Minibinder design against phosphomevalonate dehydratase small subunit-like domain-containing protein

The target is the phosphomevalonate dehydratase small subunit-like domain-containing protein from unclassified Dehalococcoidia.

Target sequence, possibly a single domain: MENITLKGRSASKGLAEGEAMVTHDAISFLSDISVTEGIITSPQSKCKGQSVSDKILVFPTGRGSTADPYGFYMLKKAGKAPGAVINIDANPTTVAGAIISNTPMVYKLDENPLDVIETGDHVLVDGNEGIVIITKKKGANDGRAS

Starting minibinder: SEEERIFALDLEIIYRRVRIAKRAKRIPNPEERRKYVREQAKFIRDLMEENGLNDLAGMPPDQLQEFLEEFLIRFIEKFPDSEYFAFFDDD

Predicted complex (target, then binder):
């Protein structure tokens, strides 16, 4: 199984790994995620109803307001925050939220993470070095694995 | 447009919070630092309320104040090594 390594910039330090959850929607942690359940609530999101808790959350950029770090922090206090964040471009409100919530975050990777990472892949985020290591999921769920 | 105004305001406020945290970190006396943080959090709260940031309109005032203080405290603690905000200098 090949690992794919992407390099970019660190927005928030730390090390985390877990299952990827990929969305093409911009995310507001305050507006799009239920603090009590840790699930996407935006009615237009293809990920509505899915849990961000402990996921390596991959999305293009934040769309939150100055209050967005509050949403991120409340998720963290509830034990429902993502394990790490990967963005294409880093919105300052998302970065501030990740920092105050001790959540590793990387951005400006050398390939578009939305093209490389799929939901269900195993992803290690090294926020100390700005490195992302992806282990692609195998065909375990479609019966083709041989 | 209203979307452009809200975006510009969001940037201004988050950058002010970052600058406040950087200044607060340089206050060596812990009691003076806490007082500065409380005063600046109130300033930010008032600024957000004056500009109709509706995301926070329903929060009890004490809860918003506590979060803004906590934001600054946690940011002071964690911030020194963040390259994302490294170009934000104090005045």
């Amino acid at each position: 199984m090949e690992n794919i390594t992407l390099k970019g910039r660190s927005a928030s330090k730390g090390l985390a790994e877990g299952e990827a959850m990929v969305t093409h929607d911009a995310i507001s942690f305050l507006s799009d995620i239920s603090v009590t359940e840790g699930i996407i609530t935006s009615p237009q999101s293809k990920c509505k109803g899915q849990s961000v808790s402990d996921k390596i959350l991959v999305f293009p950029t934040g769309r939150g307001s100055t209050a967005d770090p509050y949403g991120f922090y409340m998720l963290k206090k509830a034990g429902k925050a993502p394990g790490a964040v990967i963005n294409i471009d880093a919105n300052p409100t998302t970065v501030a939220g990740a920092i105050i919530s001790n959540t590793p975050m990387v951005y400006k990777l050398d390939e578009n993470p939305l093209d490389v990472i799929e939901t269900g892949d195993h992803v290690l985020v090294d926020g100390n070095e700005g490195i992302v290591i992806i282990t692609k999921k195998k065909g375990a769920n479609d019966g083709r694995a041989s | 447009s209203e979307e452009e105004r809200i975006f510009a305001l969001d940037l201004e406020i988050i950058y002010r919070r970052v600058r406040i945290a950087k200044r607060a970190k340089r206050i060596p006396n812990p009691e003076e630092r806490r007082k500065y943080v409380r005063e600046q959090a109130k300033f930010i709260r008032d600024l957000m309320e004056e500009n109709g940031l509706n995301d926070l309109a329903g929060m009890p005032p004490d809860q918003l104040q506590e979060f803004l203080e906590e934001f600054l405290i946690r940011f002071i603690e964690k911030f020194p090594d963040s390259e994302y905000f490294a170009f934000f200098d104090d005045d």

All structures and binding changes here are computational predictions, unconfirmed by measurement.

If we introduce p.Asp10Gly/p.Leu56Phe/p.Met59Arg/p.Phe71Tyr into the binder in round 1, predicted binding is far looser. In the starting design, which remains the parent, Asp10 hydrogen-bonds to the backbone of target Thr66, and Phe71 lies against target Pro69, Ala96 and Ile100. Glycine removes a polar side chain, while tyrosine brings a hydroxyl to a nonpolar patch. Either could be costly, but the variant cannot be placed reliably, so its contacts are unknown.

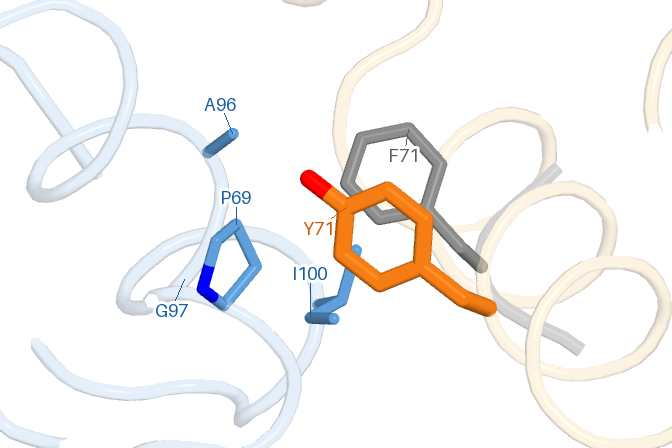
The p.Phe71Tyr mutation overlaid on the parent's pose, with the old side chain gray, the new one orange, and target Pro69, Ala96 and Ile100 blue. Here and below, any dashes link polar atoms that lie close in one sampled model; a bond that most other predictions lack is treated as absent in the text.

In round 2, the p.Met48Gln/p.Phe67Arg/p.Arg74Leu variant, modelled with the target, is seemingly a much weaker binder than the parent. Phe67, on the binder's third helix, normally rests against target Pro69, Tyr70, Tyr73 and Ile100. Arginine's charge plausibly suits this hydrophobic surface poorly, though there is no dependable pose to show it.

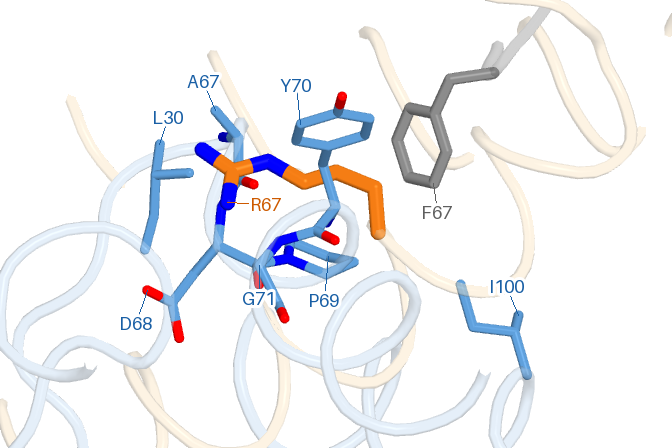
The p.Phe67Arg mutation overlaid on the parent's pose, with target Pro69, Tyr70 and Ile100.

Against the target, round 3's p.Tyr15Lys/p.Leu56Phe/p.Asp62Glu/p.Phe67Met form is predicted to perform far worse than the parent. Its placement is uncertain. Binder Asp62 has no lasting contact to lose, so suspicion falls on the aromatic rings removed: Tyr15 beside target Pro92, and Phe67 beside the target's tyrosines.

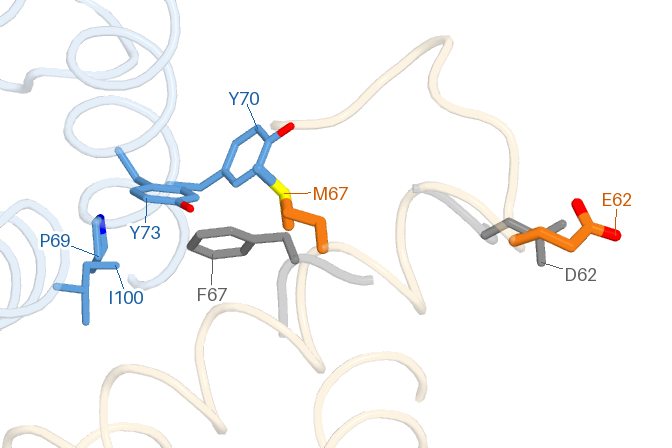
The p.Phe67Met/p.Asp62Glu mutations, with target Pro69, Tyr70, Tyr73 and Ile100.

With p.Asp10Val/p.Ile13Trp/p.Tyr15Phe/p.Leu53Trp in round 4, computed affinity falls steeply. The parent's Asp10 and Ile13 both touch target Thr66, and its Leu53 grazes the same residue. Valine cannot make aspartate's hydrogen bond, and the tryptophans may crowd this target loop, although no trustworthy complex emerges.

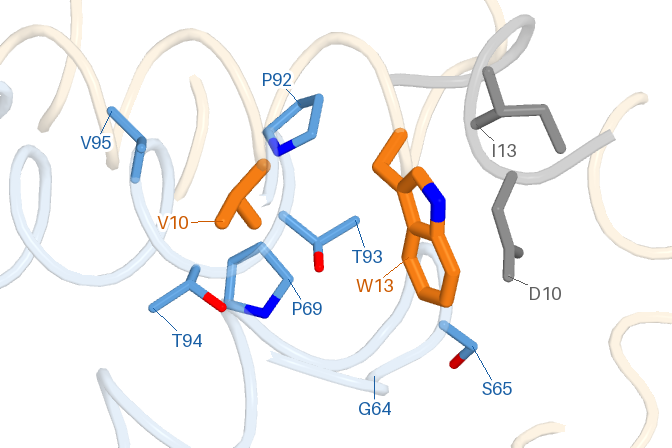
The p.Asp10Val/p.Ile13Trp mutations overlaid on the parent's pose, with target Gly64, Ser65, Pro69 and Pro92.

If we introduce p.Phe67Arg/p.Asp81Asn/p.Asp91Glu in round 5, we can expect much looser binding. In the parent, Asp81 touches target Lys13 and Asp91 has no regular partner. The new contacts are unresolved, but this loss shares arginine at binder position 67 with round 2, making that charge the leading suspect.

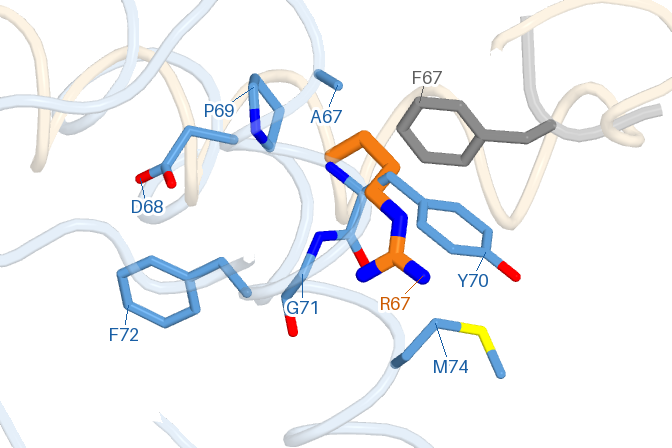
The p.Phe67Arg mutation overlaid on the parent's pose, with target Asp68, Pro69 and Tyr70.

In round 6, the modelled p.Arg17Tyr/p.Phe67Tyr/p.Glu83His/p.Tyr84Asp variant appears a far weaker binder, with no reliable position on the target. The parent's Tyr84 covers target Ala90, Pro92, Val95 and Tyr107, a surface that small, charged aspartate probably fits badly. The variant also gives up Arg17, which hydrogen-bonds to the backbone of target Thr66.

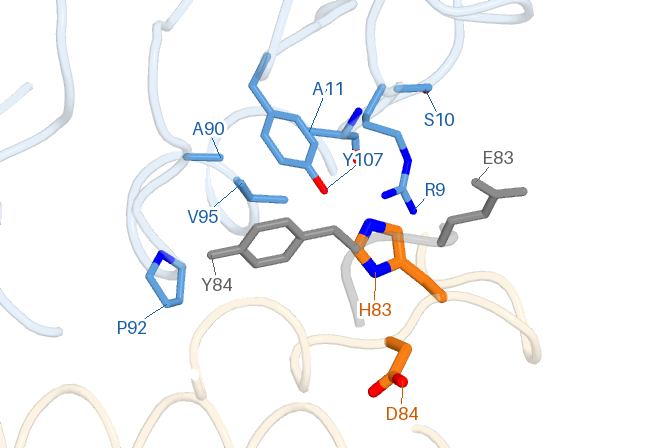
The p.Tyr84Asp/p.Glu83His mutations overlaid on the parent's pose, with target Arg9, Ala90, Pro92, Val95 and Tyr107.

Against the target, round 7's p.Asp10Asn/p.Leu56Phe/p.Arg74Leu/p.Phe88Leu form is predicted to perform better than the parent, and it becomes the new parent. Binder Asn10 stays against target Ser65 and Thr66, and binder Leu74 against target Tyr73 and Ile100, though each loses its predecessor's hydrogen bond to the target backbone. Binder Phe56 still meets target Ala67, while position 88 remains unengaged. Elsewhere, binder Phe85 gains target Ala96, and binder Phe67 loses target Pro69 and Ile100.

These contacts do not readily explain the gain, though removing charges may make the interface cheaper to bury. Both p.Leu56Phe and p.Arg74Leu also occur in earlier losing combinations, so a poor result need not condemn every mutation in it.

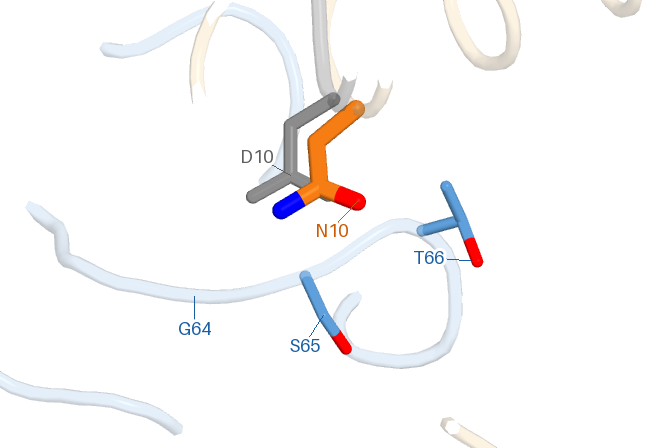
The p.Asp10Asn mutation, with target Gly64, Ser65 and Thr66.

With p.Leu11Val/p.Phe56Tyr/p.Ser82Ala/p.Phe85Val in round 8, predicted affinity falls far below the new parent's. Binder positions 11 and 56 keep their partners. However, where Phe85 spans target Pro92, Val95, Ala96 and Ile99, valine only brushes Ile99, and neighbouring binder Tyr84 loses target Ala90 and Pro92. The smaller side chain may unsettle this binder loop, and new contacts from binder Phe79 and Leu88 do not compensate.

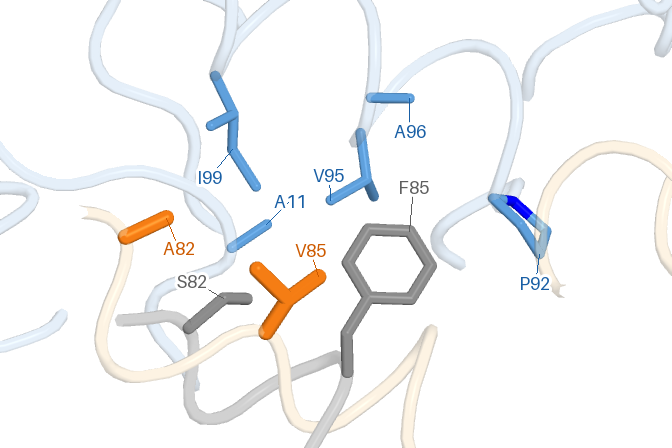
The p.Phe85Val/p.Ser82Ala mutations, with target Ala11, Pro92, Val95, Ala96 and Ile99.

If we introduce p.Asn10Asp/p.Phe67Tyr/p.Phe71Pro/p.Leu74Ala in round 9, the prediction is far looser binding, without a credible pose. The parent's Phe71 touches target Pro69 and Tyr70, and its Leu74 touches target Tyr73 and Ile100. Proline probably distorts the helix carrying both, while alanine offers less hydrophobic surface than leucine.

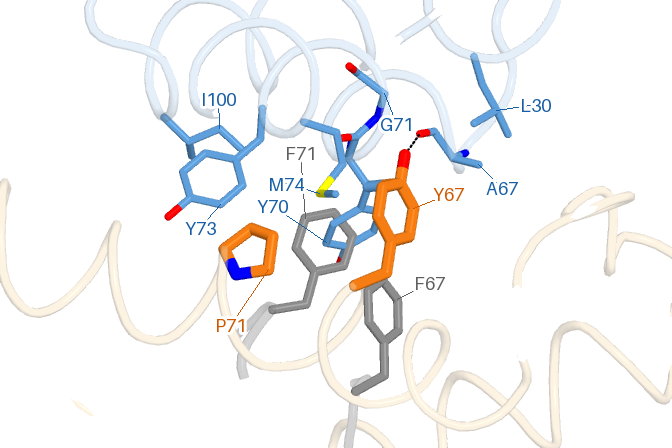
The p.Phe71Pro/p.Phe67Tyr mutations, with target Tyr70, Tyr73 and Ile100.

In round 10, the p.Ala57Lys/p.Asp81Asn/p.Ser82Val variant, modelled in complex, is seemingly a much stronger binder, and it takes over as parent. All three mutations lie in binder loops. Asn81 touches target Lys13 where the parent's aspartate has no stable partner, Lys57 newly grazes target Ser31, and Val82, like serine before it, skims target Ile99.

Further away, binder Asn10 gains a hydrogen bond to the backbone of target Gly64, binder Gln63 bonds to target Tyr70, and binder Phe56 reaches target Thr66. The loop changes may seat the whole binder better, but no single mutation can take the credit.

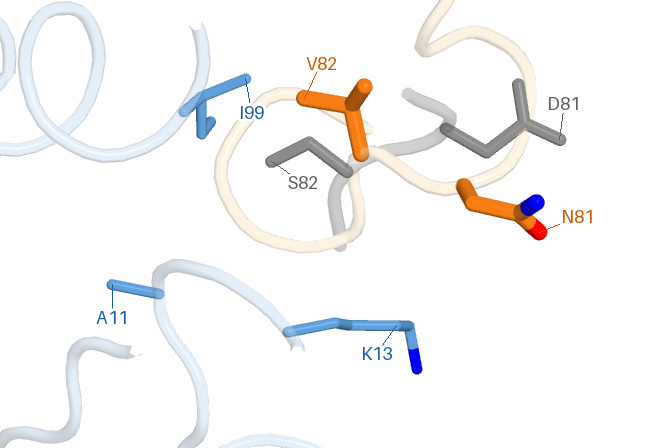
The p.Ser82Val/p.Asp81Asn mutations, with target Ala11, Lys13 and Ile99.

Against the target, round 11's p.Asn10His/p.Asp55Pro/p.Leu74Arg form is computed to perform far worse than this parent. Binder His10 hydrogen-bonds to target Thr66 instead of Gly64, and binder Arg74 recovers its bond to the backbone of target Ile100. Yet binder Asp55's hydrogen bonds to target Ser65 and Thr66 give way to a proline resting on target Ala67. That loss may outweigh the new bonds.

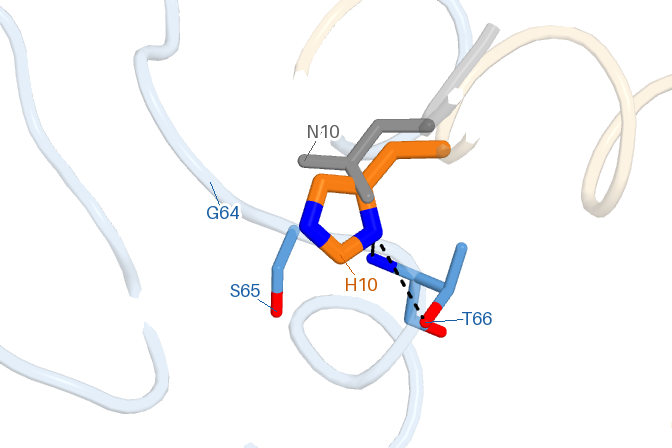
The p.Asn10His mutation, with target Gly64, Ser65 and Thr66.

With p.Asp55Asn/p.Gln63Phe/p.Glu70Met/p.Phe85Tyr in round 12, expected affinity drops sharply, and the binding geometry is left in doubt. The parent's Gln63 and Glu70 hydrogen-bond to target Tyr70 and Tyr73 respectively, roles their nonpolar replacements are unlikely to fill. Neutralising binder Asp55 or adding a hydroxyl to binder Phe85 could also contribute.

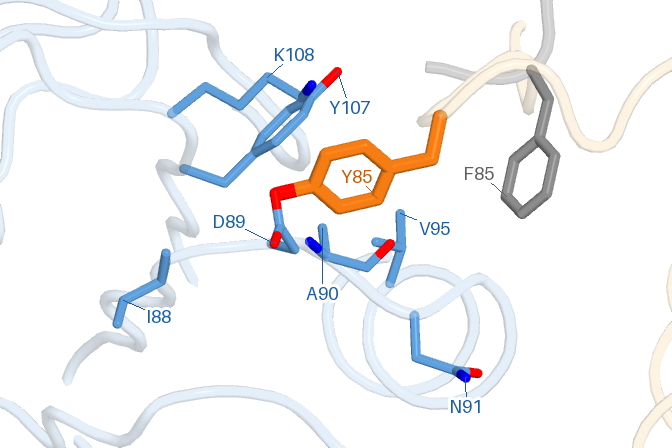
The p.Phe85Tyr mutation overlaid on the parent's pose, with target Ala90, Val95 and Tyr107.

If we introduce p.Asn10Arg/p.Ile13Tyr/p.Ile14Val/p.Phe75Val in round 13, modelled binding is much looser and the pose unreliable. The parent's Ile14 meets target Pro92, Thr93 and Ala96, and its Phe75 meets target Ala96, Ile99 and Ile100. Valines may leave gaps along this target helix, while the larger residues at binder positions 10 and 13 may crowd target Thr66.

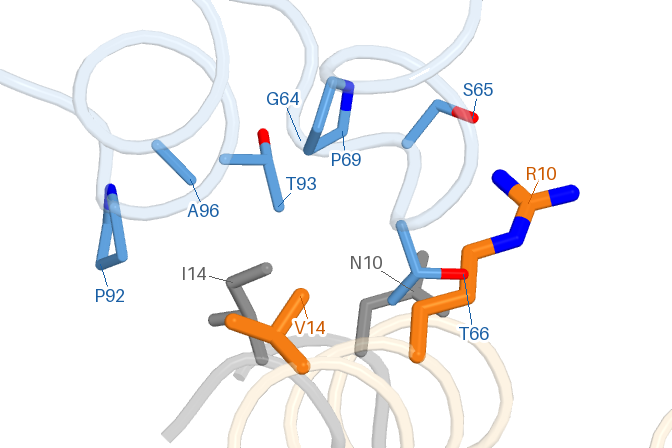
The p.Ile14Val/p.Asn10Arg mutations, with target Gly64, Thr66, Pro92, Thr93 and Ala96.

In round 14, the p.Tyr15Leu/p.Asp55Tyr/p.Leu74Arg/p.Phe85Tyr variant looks a far weaker binder when modelled. Bulky tyrosine probably cannot reproduce binder Asp55's bonds to target Ser65 and Thr66, and at binder position 85 it adds polarity to a hydrophobic contact. With no convincing complex, both explanations rest on the parent's structure.

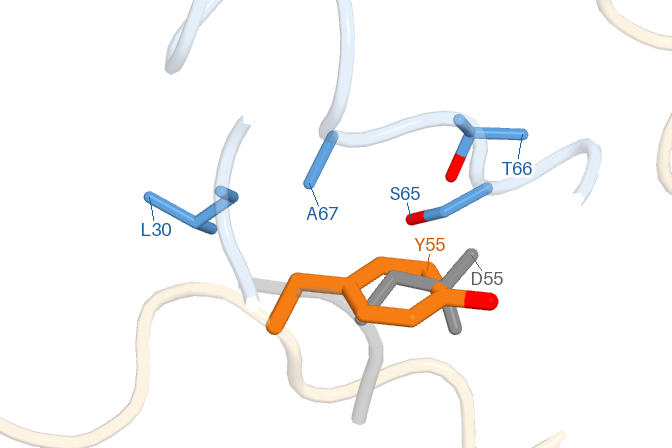
The p.Asp55Tyr mutation overlaid on the parent's pose, with target Leu30, Ser65, Thr66 and Ala67.

Against the target, round 15's p.Lys35Arg/p.Lys78Asn/p.Tyr84Lys/p.Phe85Leu form is predicted to fare far worse than the parent. On the binder, Asn78 lacks lysine's hydrogen bond to target Asn102, Lys84 lacks tyrosine's hold on target Ala90, Pro92, Val95 and Tyr107, and Leu85 falls short of target Ile99. The binder shifts, and its Ile14 leaves target Pro92 and Ala96, suggesting that the aromatic pair helps position more than its own loop.

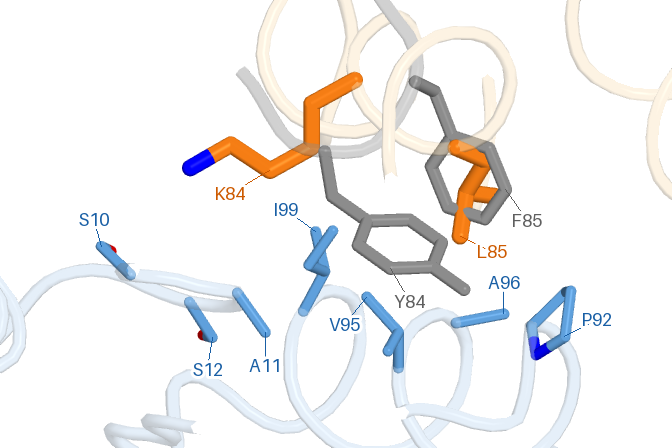
The p.Tyr84Lys/p.Phe85Leu mutations, with target Ala11, Pro92, Val95, Ala96 and Ile99.

With p.Met59Trp/p.Phe67Asn/p.Glu70Ile/p.Phe71Val in round 16, computed affinity falls a long way, and no clear binding mode results. The parent's Phe67 and Phe71 together cover target Pro69, Tyr70, Tyr73, Ala96 and Ile100. Shrinking both probably hollows out this contact, and isoleucine cannot keep binder Glu70's hydrogen bond to target Tyr73.

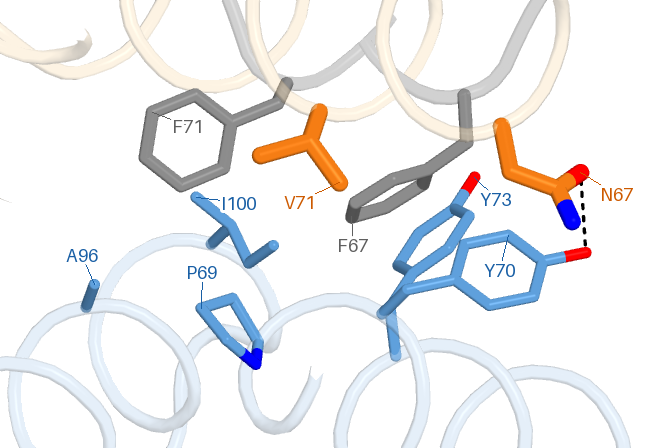
The p.Phe67Asn/p.Phe71Val mutations, with target Pro69, Tyr70, Tyr73, Ala96 and Ile100.

If we introduce p.Phe7Leu/p.Leu74Tyr/p.Asn81Gln/p.Phe85Leu in round 17, predicted binding is far looser. Leucine may cover less of the target helix than binder Phe85, as in round 15, and tyrosine may fit less well than binder Leu74 against target Tyr73 and Ile100. The pose is too uncertain to distinguish these possibilities.

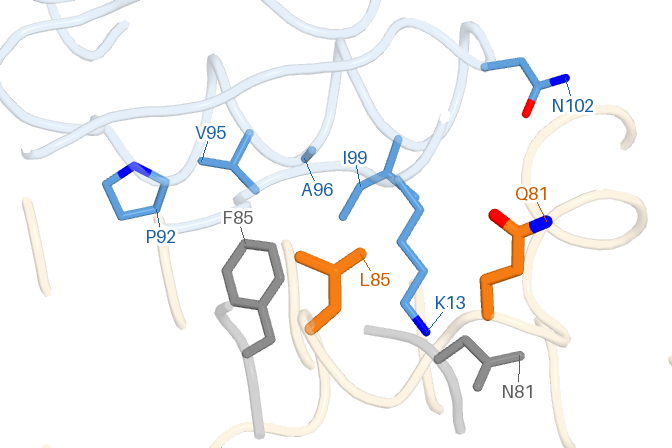
The p.Phe85Leu/p.Asn81Gln mutations, with target Lys13, Pro92, Val95, Ala96 and Ile99.

In round 18, the modelled p.Ile13Phe/p.Met48Trp/p.Asn81Asp variant is seemingly a much weaker binder. Where binder Met48 only grazes target Thr66, tryptophan engages target Thr66, Ala67 and Tyr70, and binder Arg17 gains hydrogen bonds. However, binder Asp55 loses its bonds to target Thr66, binder Asn10 switches its bond from target Gly64 to Thr66, and binder Asp81 leaves target Lys13. The added bulk may disturb polar contacts worth more than the new packing.

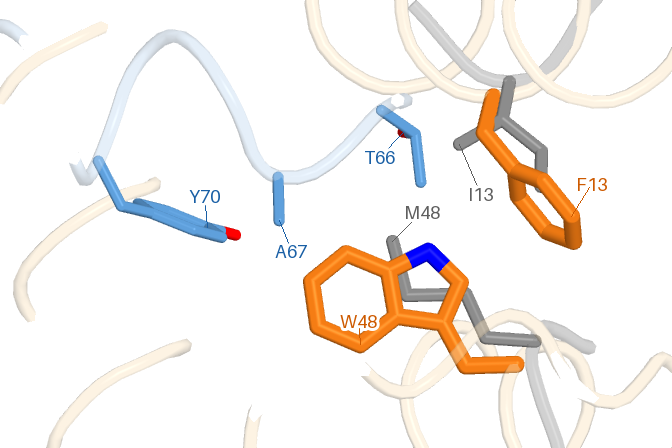
The p.Met48Trp/p.Ile13Phe mutations, with target Thr66, Ala67 and Tyr70.

Against the target, round 19's p.Asn10Leu/p.Phe67Glu/p.Tyr84Phe form is expected to perform far worse than the parent. The binder adopts a different pose. Its Leu10 loses touch with the target, its Phe84 meets only target Pro92 and Ala96, and its Glu67 trades hydrophobic packing for a hydrogen bond to target Tyr73 and a salt bridge with target Lys77. These polar gains apparently cannot replace the original fit.

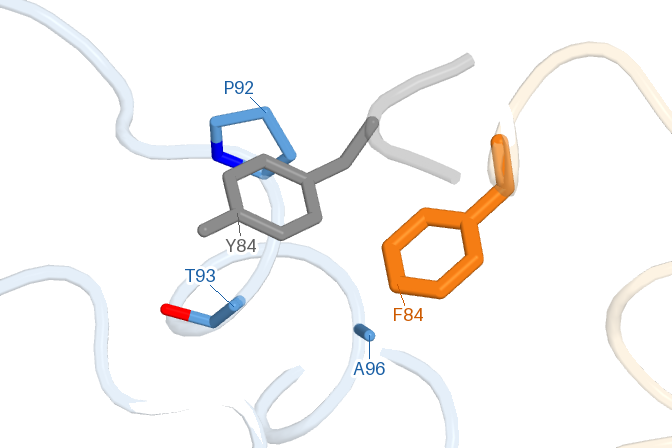
The p.Tyr84Phe mutation, with the parent overlaid on the new pose beside target Pro92, Thr93 and Ala96.

The best design overall comes from round 10 and carries p.Asp10Asn/p.Leu56Phe/p.Ala57Lys/p.Arg74Leu/p.Asp81Asn/p.Ser82Val/p.Phe88Leu. It is predicted to bind far better than the starting design, with a confidently modelled interface.

Final sequence: SEEERIFALNLEIIYRRVRIAKRAKRIPNPEERRKYVREQAKFIRDLMEENGLNDFKGMPPDQLQEFLEEFLILFIEKFPNVEYFAFLDDD

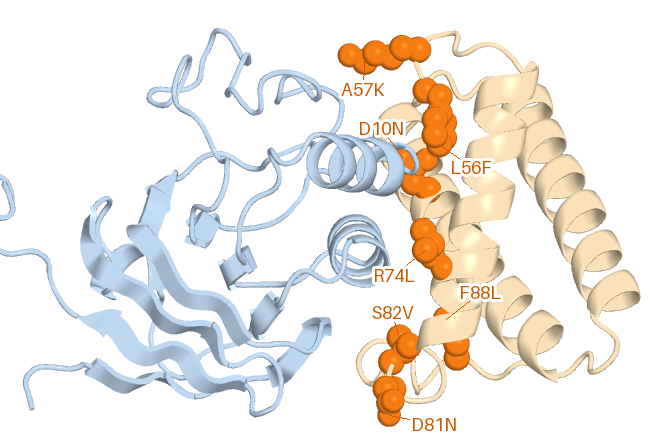
The whole final complex, with the target pale blue, the binder pale orange, and side chains that differ from the start as orange spheres.

The predictions favor a broad hydrophobic face over the target helices carrying Pro69 to Tyr73 and Pro92 to Ile100. The binder supplies it through Phe67, Phe71, Leu74 and Phe75 on its third helix, Leu11, Ile14 and Tyr15 on its first, and Phe56, Met59, Tyr84 and Phe85 in loops. Its Tyr84 also hydrogen-bonds to the backbone of target Ala90.

At the target's Gly64 to Thr66 loop, they favor compact hydrogen-bonding side chains, binder Asn10 and Asp55, supported by Ile13 and Arg17. Around the rim, binder Gln63, Glu70, Lys78 and Asn81 provide polar partners for target Tyr70, Tyr73, Asn102 and Lys13 respectively.

Because every round combines mutations, the preference at any one position is an inference. On that footing, the predictions favor a binder that keeps its aromatic residues at 67, 71, 75, 84 and 85 unchanged, retains Asp55, and avoids charge at 67, proline in the third helix, and extra bulk at 10, 13 and 48 beside target Thr66.